A surface that mixes exposed backbone and small nonpolar patches with clusters of opposite charge poses an awkward chemical problem, because a binder must compensate each polar group that it strips of water. The site on bacterial ferredoxin III was of this kind, with a cysteine-rich loop, a basic helix and a strongly acidic loop.

Target sequence: MNKIVSYTRAGKPWAPRFIESIDIEKCLGCGRCYKVCGREVLELIEKPFEEEEDEFGDDMGNKVMSIVNRENCIGCEACAKACTRKCHVHIEL

Starting antibody Fv: VH: QVQLVESGGGVVQPGRSLRLSCAASGFTFSRKHMHWVRQAPGKGLEWVAVIGVKSSNNYSVDSVKGRFTISRDNSKNTLFLQMNSLRAEDTAVYYCAKLILGFGSKKKSAVWGQGTTVTVSS VL: QSVLTQPPSVSAAPGQKVTISCSGSSSIMGLFEISWYQQLPGTAPKLLIYDDNKRASGIPDRFSGSKSGTSTTLGITGLQTGDEADYYCGTLDLFEPMIVFGGGTKLTVL

The predicted pose of the binder on its target:
């Protein structure tokens, strides 16, 4: 299995680290990682509810970030750098 | 009606501790992220900390990390701020707030308490 | 922490219009929506505008918000003496702190 290699403008090789998972227990739903990604990898979603549905007043409190198109990830880790809760796990492929 | 009421402020010497409380009513407290924001005398607003719906999910500004602990008791609709190792620069009015965090197309609101004053004087 | 820059004060007569600017670095203003808050003397802040240009519930349409690039403005028309207050912009920050406010603008209604 060949490692995926990317290059800087000057031709320096680096190993991309692709998004593997997001720890939704740490996620505050702020959306910063979504805003910096821009590649349709992530989407802010409602948390799954248990049996009873919660009362809603606005968007806050029940939103978490989800990986919806992991195949679009280029391995730049910008989403992890934007996350103060350190929710994102990246791996080499 | 939606209401947040802070308490627990006071005058203390540097190095001492205070615990602030915020009683919430009129909304589903357990489903909202909650915040502390402070305002030093004659100064602007400074965000301090946020807590998610679970107490373990929280974050605070670097200047108070390790000294301040935000927590909540959802069964009592109460938000807390434990302030240890207080410094003169912590002197401020402390507001409990439900703020806007994140984005989306839904209508958004914010709620602020009237604040409680903490004075750290040497 | 003055990553959002506001003029320290503005003034105008009753019935006039003012604008209050809020500008910041590209790491903030280029990505995130802006909120505006009013703080009347001796009171807690109140939300006026969210998502750059949407009025909060109960806010009259003489308050408006707009955003262009790394700069936003709060517009107030038909000024009333009751509008005399401090005004703050707020948003998310990519780095620290997670939420940041501008330094505030004191509006005086002459």
């Amino acid at each position: 299995m060949n490692k995926i290699v990317s290059y800087t403008r000057a031709g320096k090789p680096w190993a991309p680290r692709f998004i593997e998972s997001i720890d939704i227990e740490k996620c505050l739903g702020c959306g910063r990682c979504y805003k910096v990604c821009g590649r349709e990898v992530l989407e802010l979603i409602e948390k799954p509810f248990e049996e009873e549905e919660d009362e809603f007043g606005d968007d806050m409190g029940n939103k978490v970030m989800s990986i919806v198109n992991r195949e679009n990830c280029i391995g730049c880790e910008a989403c992890a750098k934007a996350c103060t809760r350190k929710c994102h796990v990246h791996i080499e492929l | 009606q939606v209401q947040l009421v802070e308490s627990g402020g006071g005058v203390v010497q540097p190095g001492r501790s205070l615990r602030l409380s915020c009683a919430a009513s009129g909304f589903t407290f357990s489903r909202k992220h909650m915040h502390w924001v402070r305002q030093a005398p004659g100064k602007g607003l400074e965000w301090v900390a946020v807590i998610g719906v679970k107490s373990s999910n929280n974050y605070s500004v670097d200047s108070v990390k390790g000294r301040f602990t935000i927590s909540r008791d959802n069964s009592k609709n109460t938000l807390f701020l434990q302030m240890n190792s207080l410094r003169a620069e912590d002197t401020a009015v402390y507001y409990c707030a439900k703020l806007i965090l994140g984005f989306g197309s839904k209508k958004k609101s914010a709620v602020w308490g009237q604040g409680t004053t903490v004075t750290v004087s040497s | 922490q003055s990553v959002l820059t506001q003029p320290p004060s503005v003034s105008a007569a009753p019935g006039q219009k003012v604008t209050i600017s809020c500008s910041g670095s590209s790491s903030i203003m280029g990505l995130f929506e802006i909120s505006w808050y009013q703080q009347l003397p001796g009171t807690a802040p109140k939300l006026l505008i969210y998502d750059d240009n949407k009025r909060a519930s109960g806010i009259p349409d003489r308050f408006s918000g707009s955003k262009s690039g790394t700069s936003t403005t709060l517009g107030i028309t038909g000024l009333q003496t009751g509008d005399e207050a401090d005004y703050y912009c707020g948003t998310l920050d990519l780095f620290e702190p997670m939420i940041v406010f501008g330094g505030g603008t004191k509006l005086t209604v002459l």

All structures and binding outcomes described here were predicted in silico, and none was measured. Each step applied one or two swaps to the parent sequence, the best design up to that point. Binder residues are labelled heavy or light, and numbering runs sequentially along each chain.

## Step 1: heavy H33K

Heavy H33K replaced a CDR-H1 histidine that hydrogen-bonded to the backbone of target L28 and lay against target L28 and G61. The swap was predicted to weaken binding greatly and was dropped. No reliable pose emerged, but a flexible, charged lysine probably could not reproduce the ring's combination of packing and a directed hydrogen bond.

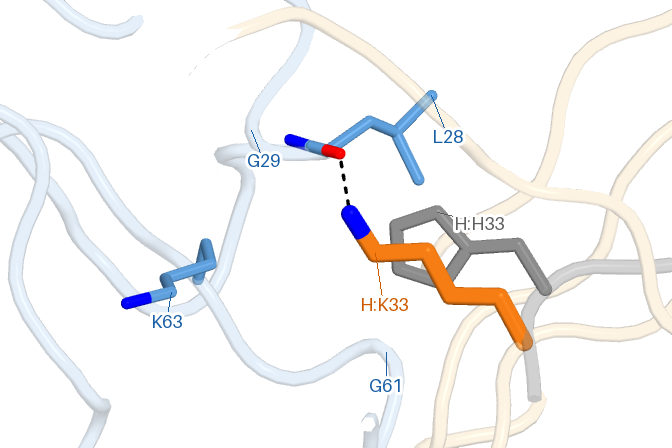
Heavy H33K, with the old side chain gray, the new one orange, and target L28, G29, G61 and K63 blue. Dashes in these pictures mark polar contacts in a single prediction; the text follows the consensus of the predictions, so the two can differ.

## Step 2: light E33R

Light E33R reversed the charge of a CDR-L1 glutamate that formed a salt bridge with target K35. It was a likely setback in modelled binding, and the parent sequence stood. The arginine found no stable partner, perhaps because target K35 repelled it. New contacts elsewhere, including a salt bridge from heavy K98 to target D59, did not compensate.

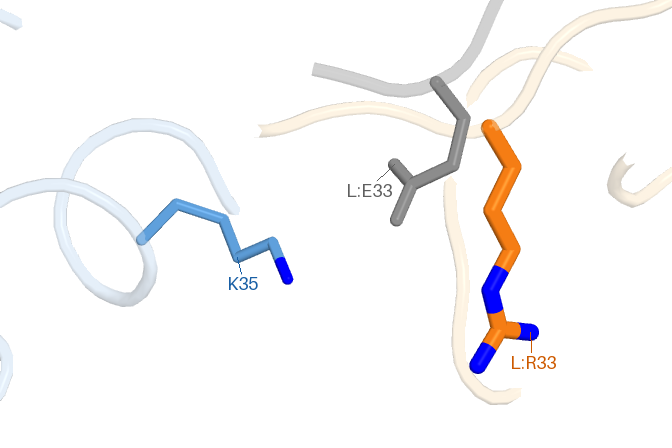
Light E33R beside target K35.

## Step 3: light L31F

Light L31F enlarged a CDR-L1 leucine resting on target K35. In predicted binding, it was neither a gain nor a loss, and it was not kept. Phenylalanine retained that packing and added a hydrogen bond to the same lysine through its backbone, but the ring apparently offered little beyond leucine.

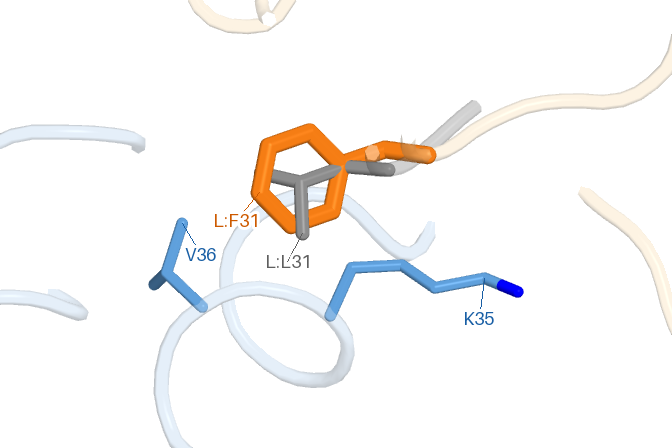
Light L31F with target K35 and V36.

## Step 4: heavy Y59R

Heavy Y59R exchanged a CDR-H2 tyrosine that leaned on target T84. This sharply weakened computed binding, so tyrosine stayed. The complex could not be placed with confidence. Losing an aromatic face while adding positive charge near target R85 was a plausible cause.

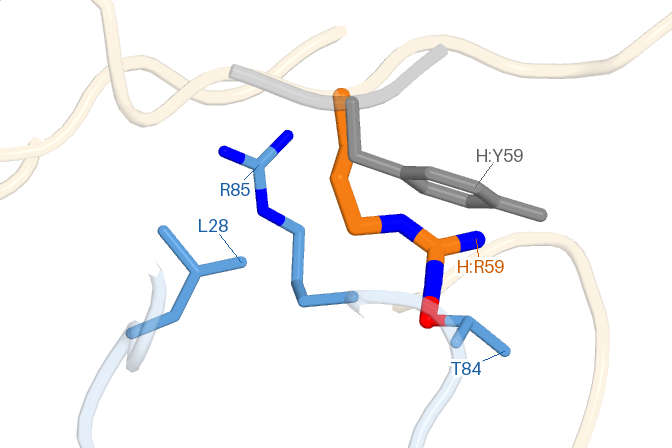
Heavy Y59R with target L28, T84 and R85.

## Step 5: light L94K

Light L94K put lysine in place of a CDR-L3 leucine that touched target V36. The prediction was a major setback, and the swap was discarded. Its contacts remained uncertain, although a charged amine would presumably suit neither the valine nor the basic helix carrying it.

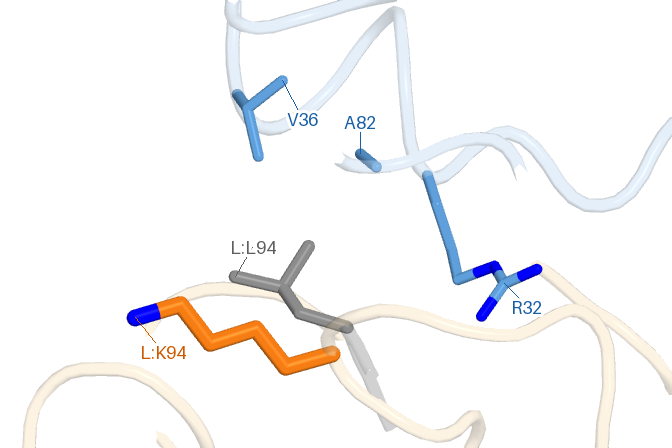
Light L94K, overlaid on the parent's pose, with target R32, V36 and A82.

## Step 6: heavy G52L

Heavy G52L added a side chain to a CDR-H2 glycine that only grazed target L28. In modelled binding, it fell far behind the parent sequence, which was retained. No dependable pose was obtained. Leucine may have crowded the target loop or distorted CDR-H2 itself.

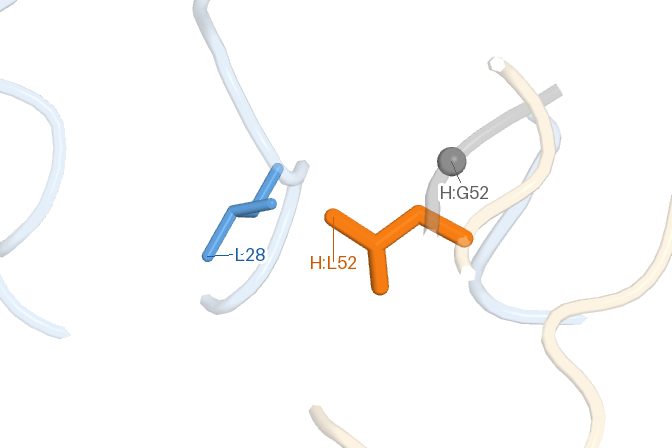
Heavy G52L beside target L28.

## Step 7: light L92E

Light L92E introduced an acid where a CDR-L3 leucine sat against target C30. It was predicted to weaken binding severely and was set aside. The geometry was unresolved, but burying a carboxylate against the cysteine-rich loop would probably cost hydration with little in return.

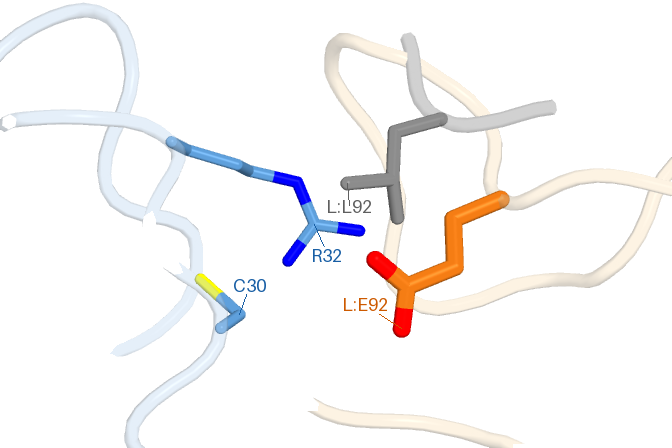
Light L92E with target C30 and R32.

## Step 8: heavy S109H

Heavy S109H altered a CDR-H3 serine with no persistent target contact. The prediction suggested a wash, and serine remained. Histidine reached target F56, in an acidic loop that may have been too mobile to reward the extra packing.

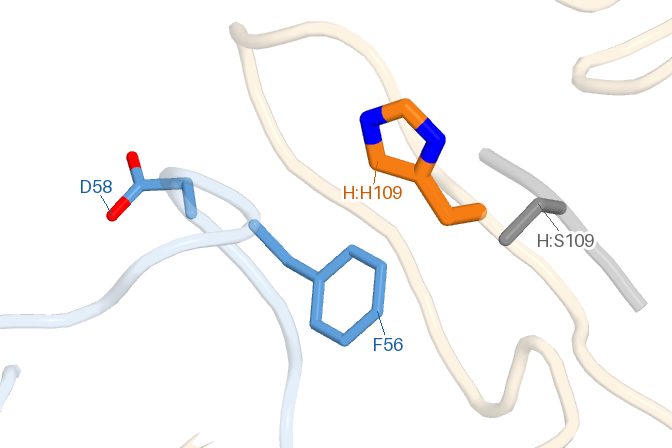
Heavy S109H with target F56 and D58.

## Step 9: heavy H33M and light F32Y

Heavy H33M removed the histidine contacting target L28 and G61, while light F32Y added a hydroxyl to a CDR-L1 ring lying against target R32 and K35. For predicted binding, the pair was a long way backward from the parent sequence, and neither was kept. No trustworthy pose resulted. Methionine lacked histidine's hydrogen-bond donor, a possible explanation, but the two swaps could not be judged separately.

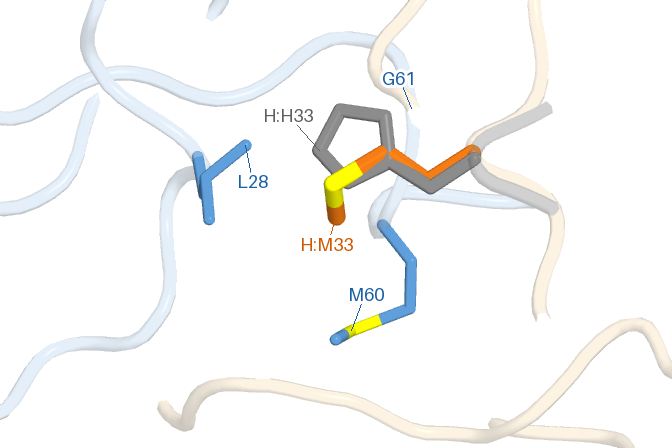
Heavy H33M with target L28, M60 and G61.

## Step 10: heavy L101F

Heavy L101F changed a CDR-H3 leucine that contacted target C30 and M60. It left computed binding about as it was and was not adopted. The ring kept target C30 and traded target M60 for L28, apparently exchanging one nonpolar contact for another of similar worth.

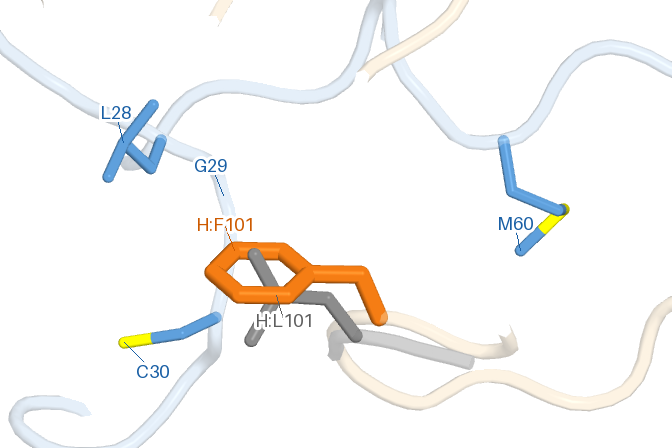
Heavy L101F with target L28, G29, C30 and M60.

## Step 11: light L94S

Light L94S shortened the CDR-L3 side chain touching target V36. This was likely a large setback for modelled binding, so leucine stayed. The pose was again uncertain. Because small, neutral serine fared poorly, as lysine had, the loss of nonpolar bulk seemed the simplest shared cause.

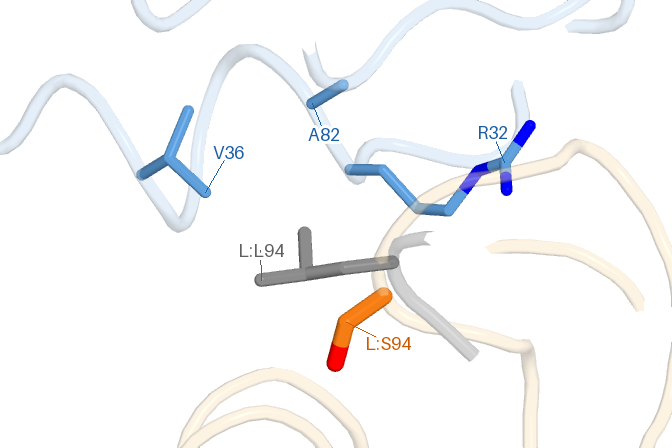
Light L94S, overlaid on the parent's pose, with target R32, V36 and A82.

## Step 12: heavy H33F and heavy G104E

Heavy H33F replaced the histidine bonded to the backbone of target L28, and heavy G104E changed a CDR-H3 glycine that had no regular target partner. In predicted binding, the pair lost ground to the parent sequence and was dropped. No pose was secure, and neither swap was isolated. Still, all three variants lacking heavy H33 had now ranked lower, consistent with a need for its polar ring.

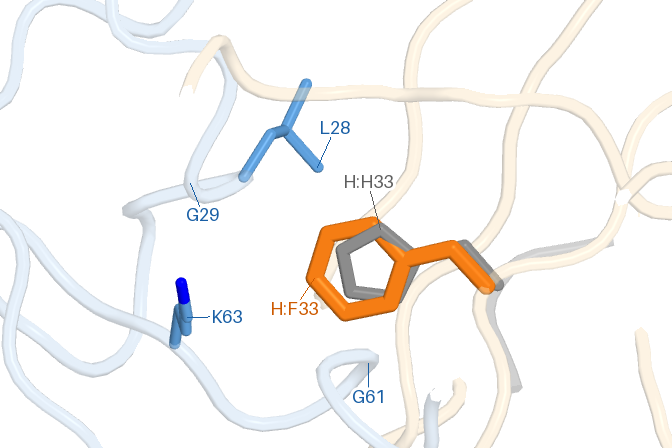
Heavy H33F with target L28, G29, G61 and K63.

## Step 13: light D93G

Light D93G removed the side chain of a CDR-L3 aspartate whose backbone hydrogen-bonded to target R32. The swap strengthened predicted binding and entered the parent sequence. Glycine preserved the bond, and the backbone of light F95 also engaged target R32, while light M98 lost its packing there. Glycine's flexibility may have helped the loop turn its carbonyls toward the arginine.

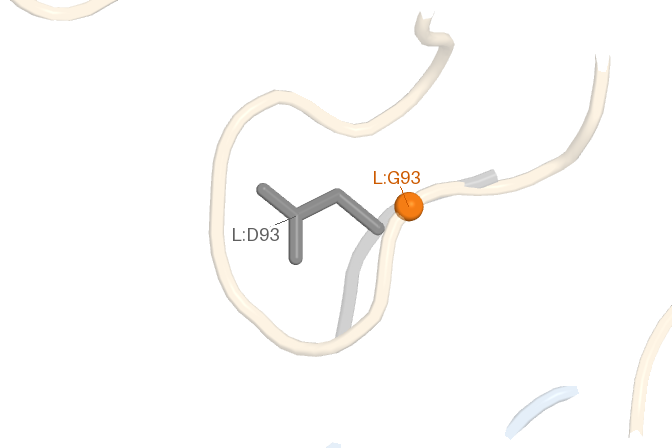
Light D93G, with no target residue near enough to be drawn.

## Step 14: heavy R31N and heavy L101W

Heavy R31N changed a CDR-H1 arginine that touched target F49, formed a salt bridge with target E51 and shared a backbone hydrogen bond with target G61. Heavy L101W enlarged the leucine resting on target C30. Together they were a likely improvement in computed binding, and both were carried forward.

Asparagine kept the contacts with target F49 and G61, hydrogen-bonded to target E51 and reached target M60. Tryptophan covered target L28 and C30 and bonded to the backbone of the former. Nearby, heavy S30 gained a hydrogen bond to target E51. The indole NH, absent from the phenylalanine of step 10, offered one explanation and the closer fit of CDR-H1 another, so neither swap could be credited alone.

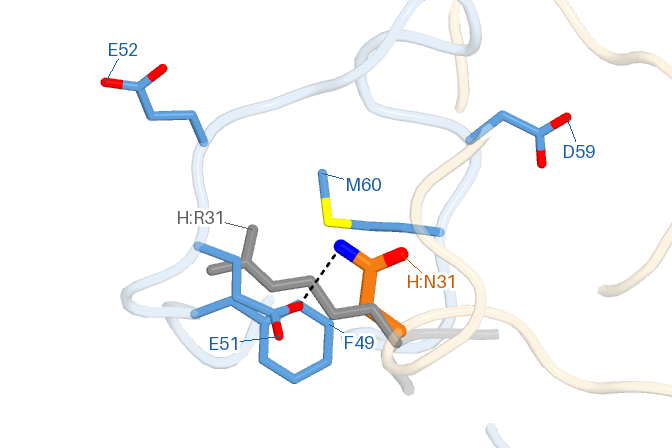
Heavy R31N with target F49, E51, E52, D59 and M60.

## Step 15: light F95I

Light F95I replaced a CDR-L3 phenylalanine lying against target K81. Predicted binding neither rose nor fell appreciably, and the parent sequence was unchanged. Isoleucine only brushed target R32, K81 and T84, suggesting that the ring's packing had contributed little.

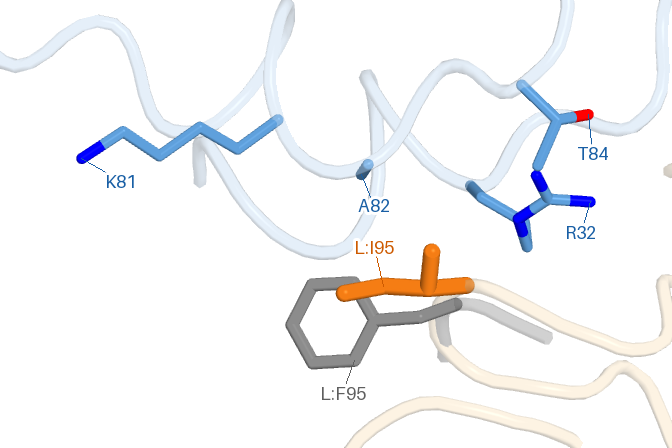
Light F95I with target R32, K81, A82 and T84.

## Step 16: light M98G

Light M98G removed a CDR-L3 side chain that, in the current parent sequence, contacted target R32 and T84. It was predicted to strengthen binding and was kept. Glycine scarcely reached target R32, but light F32 gained packing on target G31, light L92 on target C30, and the backbone of light L31 bonded to target K35. Losses included the salt bridge from light E33 to target K35. Removing bulk may have let the light chain settle closer to the cysteine-rich loop.

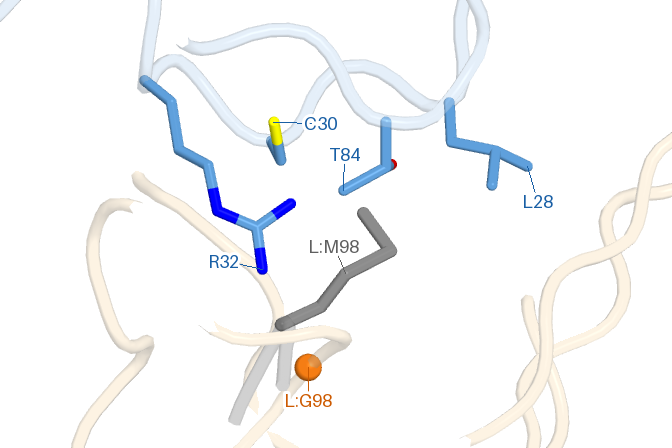
Light M98G with target L28, C30, R32 and T84.

## The resulting design

The best design combined heavy R31N and L101W with light D93G and M98G, and its predicted binding was far better than that of the starting Fv.

Final sequence: VH: QVQLVESGGGVVQPGRSLRLSCAASGFTFSNKHMHWVRQAPGKGLEWVAVIGVKSSNNYSVDSVKGRFTISRDNSKNTLFLQMNSLRAEDTAVYYCAKLIWGFGSKKKSAVWGQGTTVTVSS VL: QSVLTQPPSVSAAPGQKVTISCSGSSSIMGLFEISWYQQLPGTAPKLLIYDDNKRASGIPDRFSGSKSGTSTTLGITGLQTGDEADYYCGTLGLFEPGIVFGGGTKLTVL

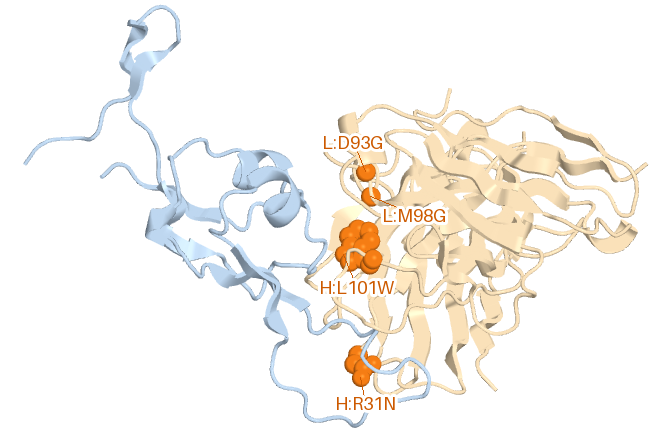
The final complex, with the target pale blue, the binder pale orange and side chains that differ from the start as orange spheres.

At the target's cysteine-rich loop, the predictions favored rings able both to pack and to hydrogen-bond to the backbone of target L28, as heavy H33 and W101 did. Around target C30 and the basic helix, they favored the nonpolar side chains of light L92 and L94, accompanied by light F32 and the untested heavy F103. Target R32 was best met by CDR-L3 backbone, with glycine at light 93 and 98. Heavy Y59 supplied an aromatic face for target T84 and R85, while the target's acidic loop was met by polar heavy S30 and N31 and by salt bridges from heavy K32 and K98.

The predictions disfavored charge in place of packing at heavy 59, light 92 or light 94, a small polar residue at light 94, bulk at heavy 52, positive charge at light 33, and every tested variant that gave up heavy H33.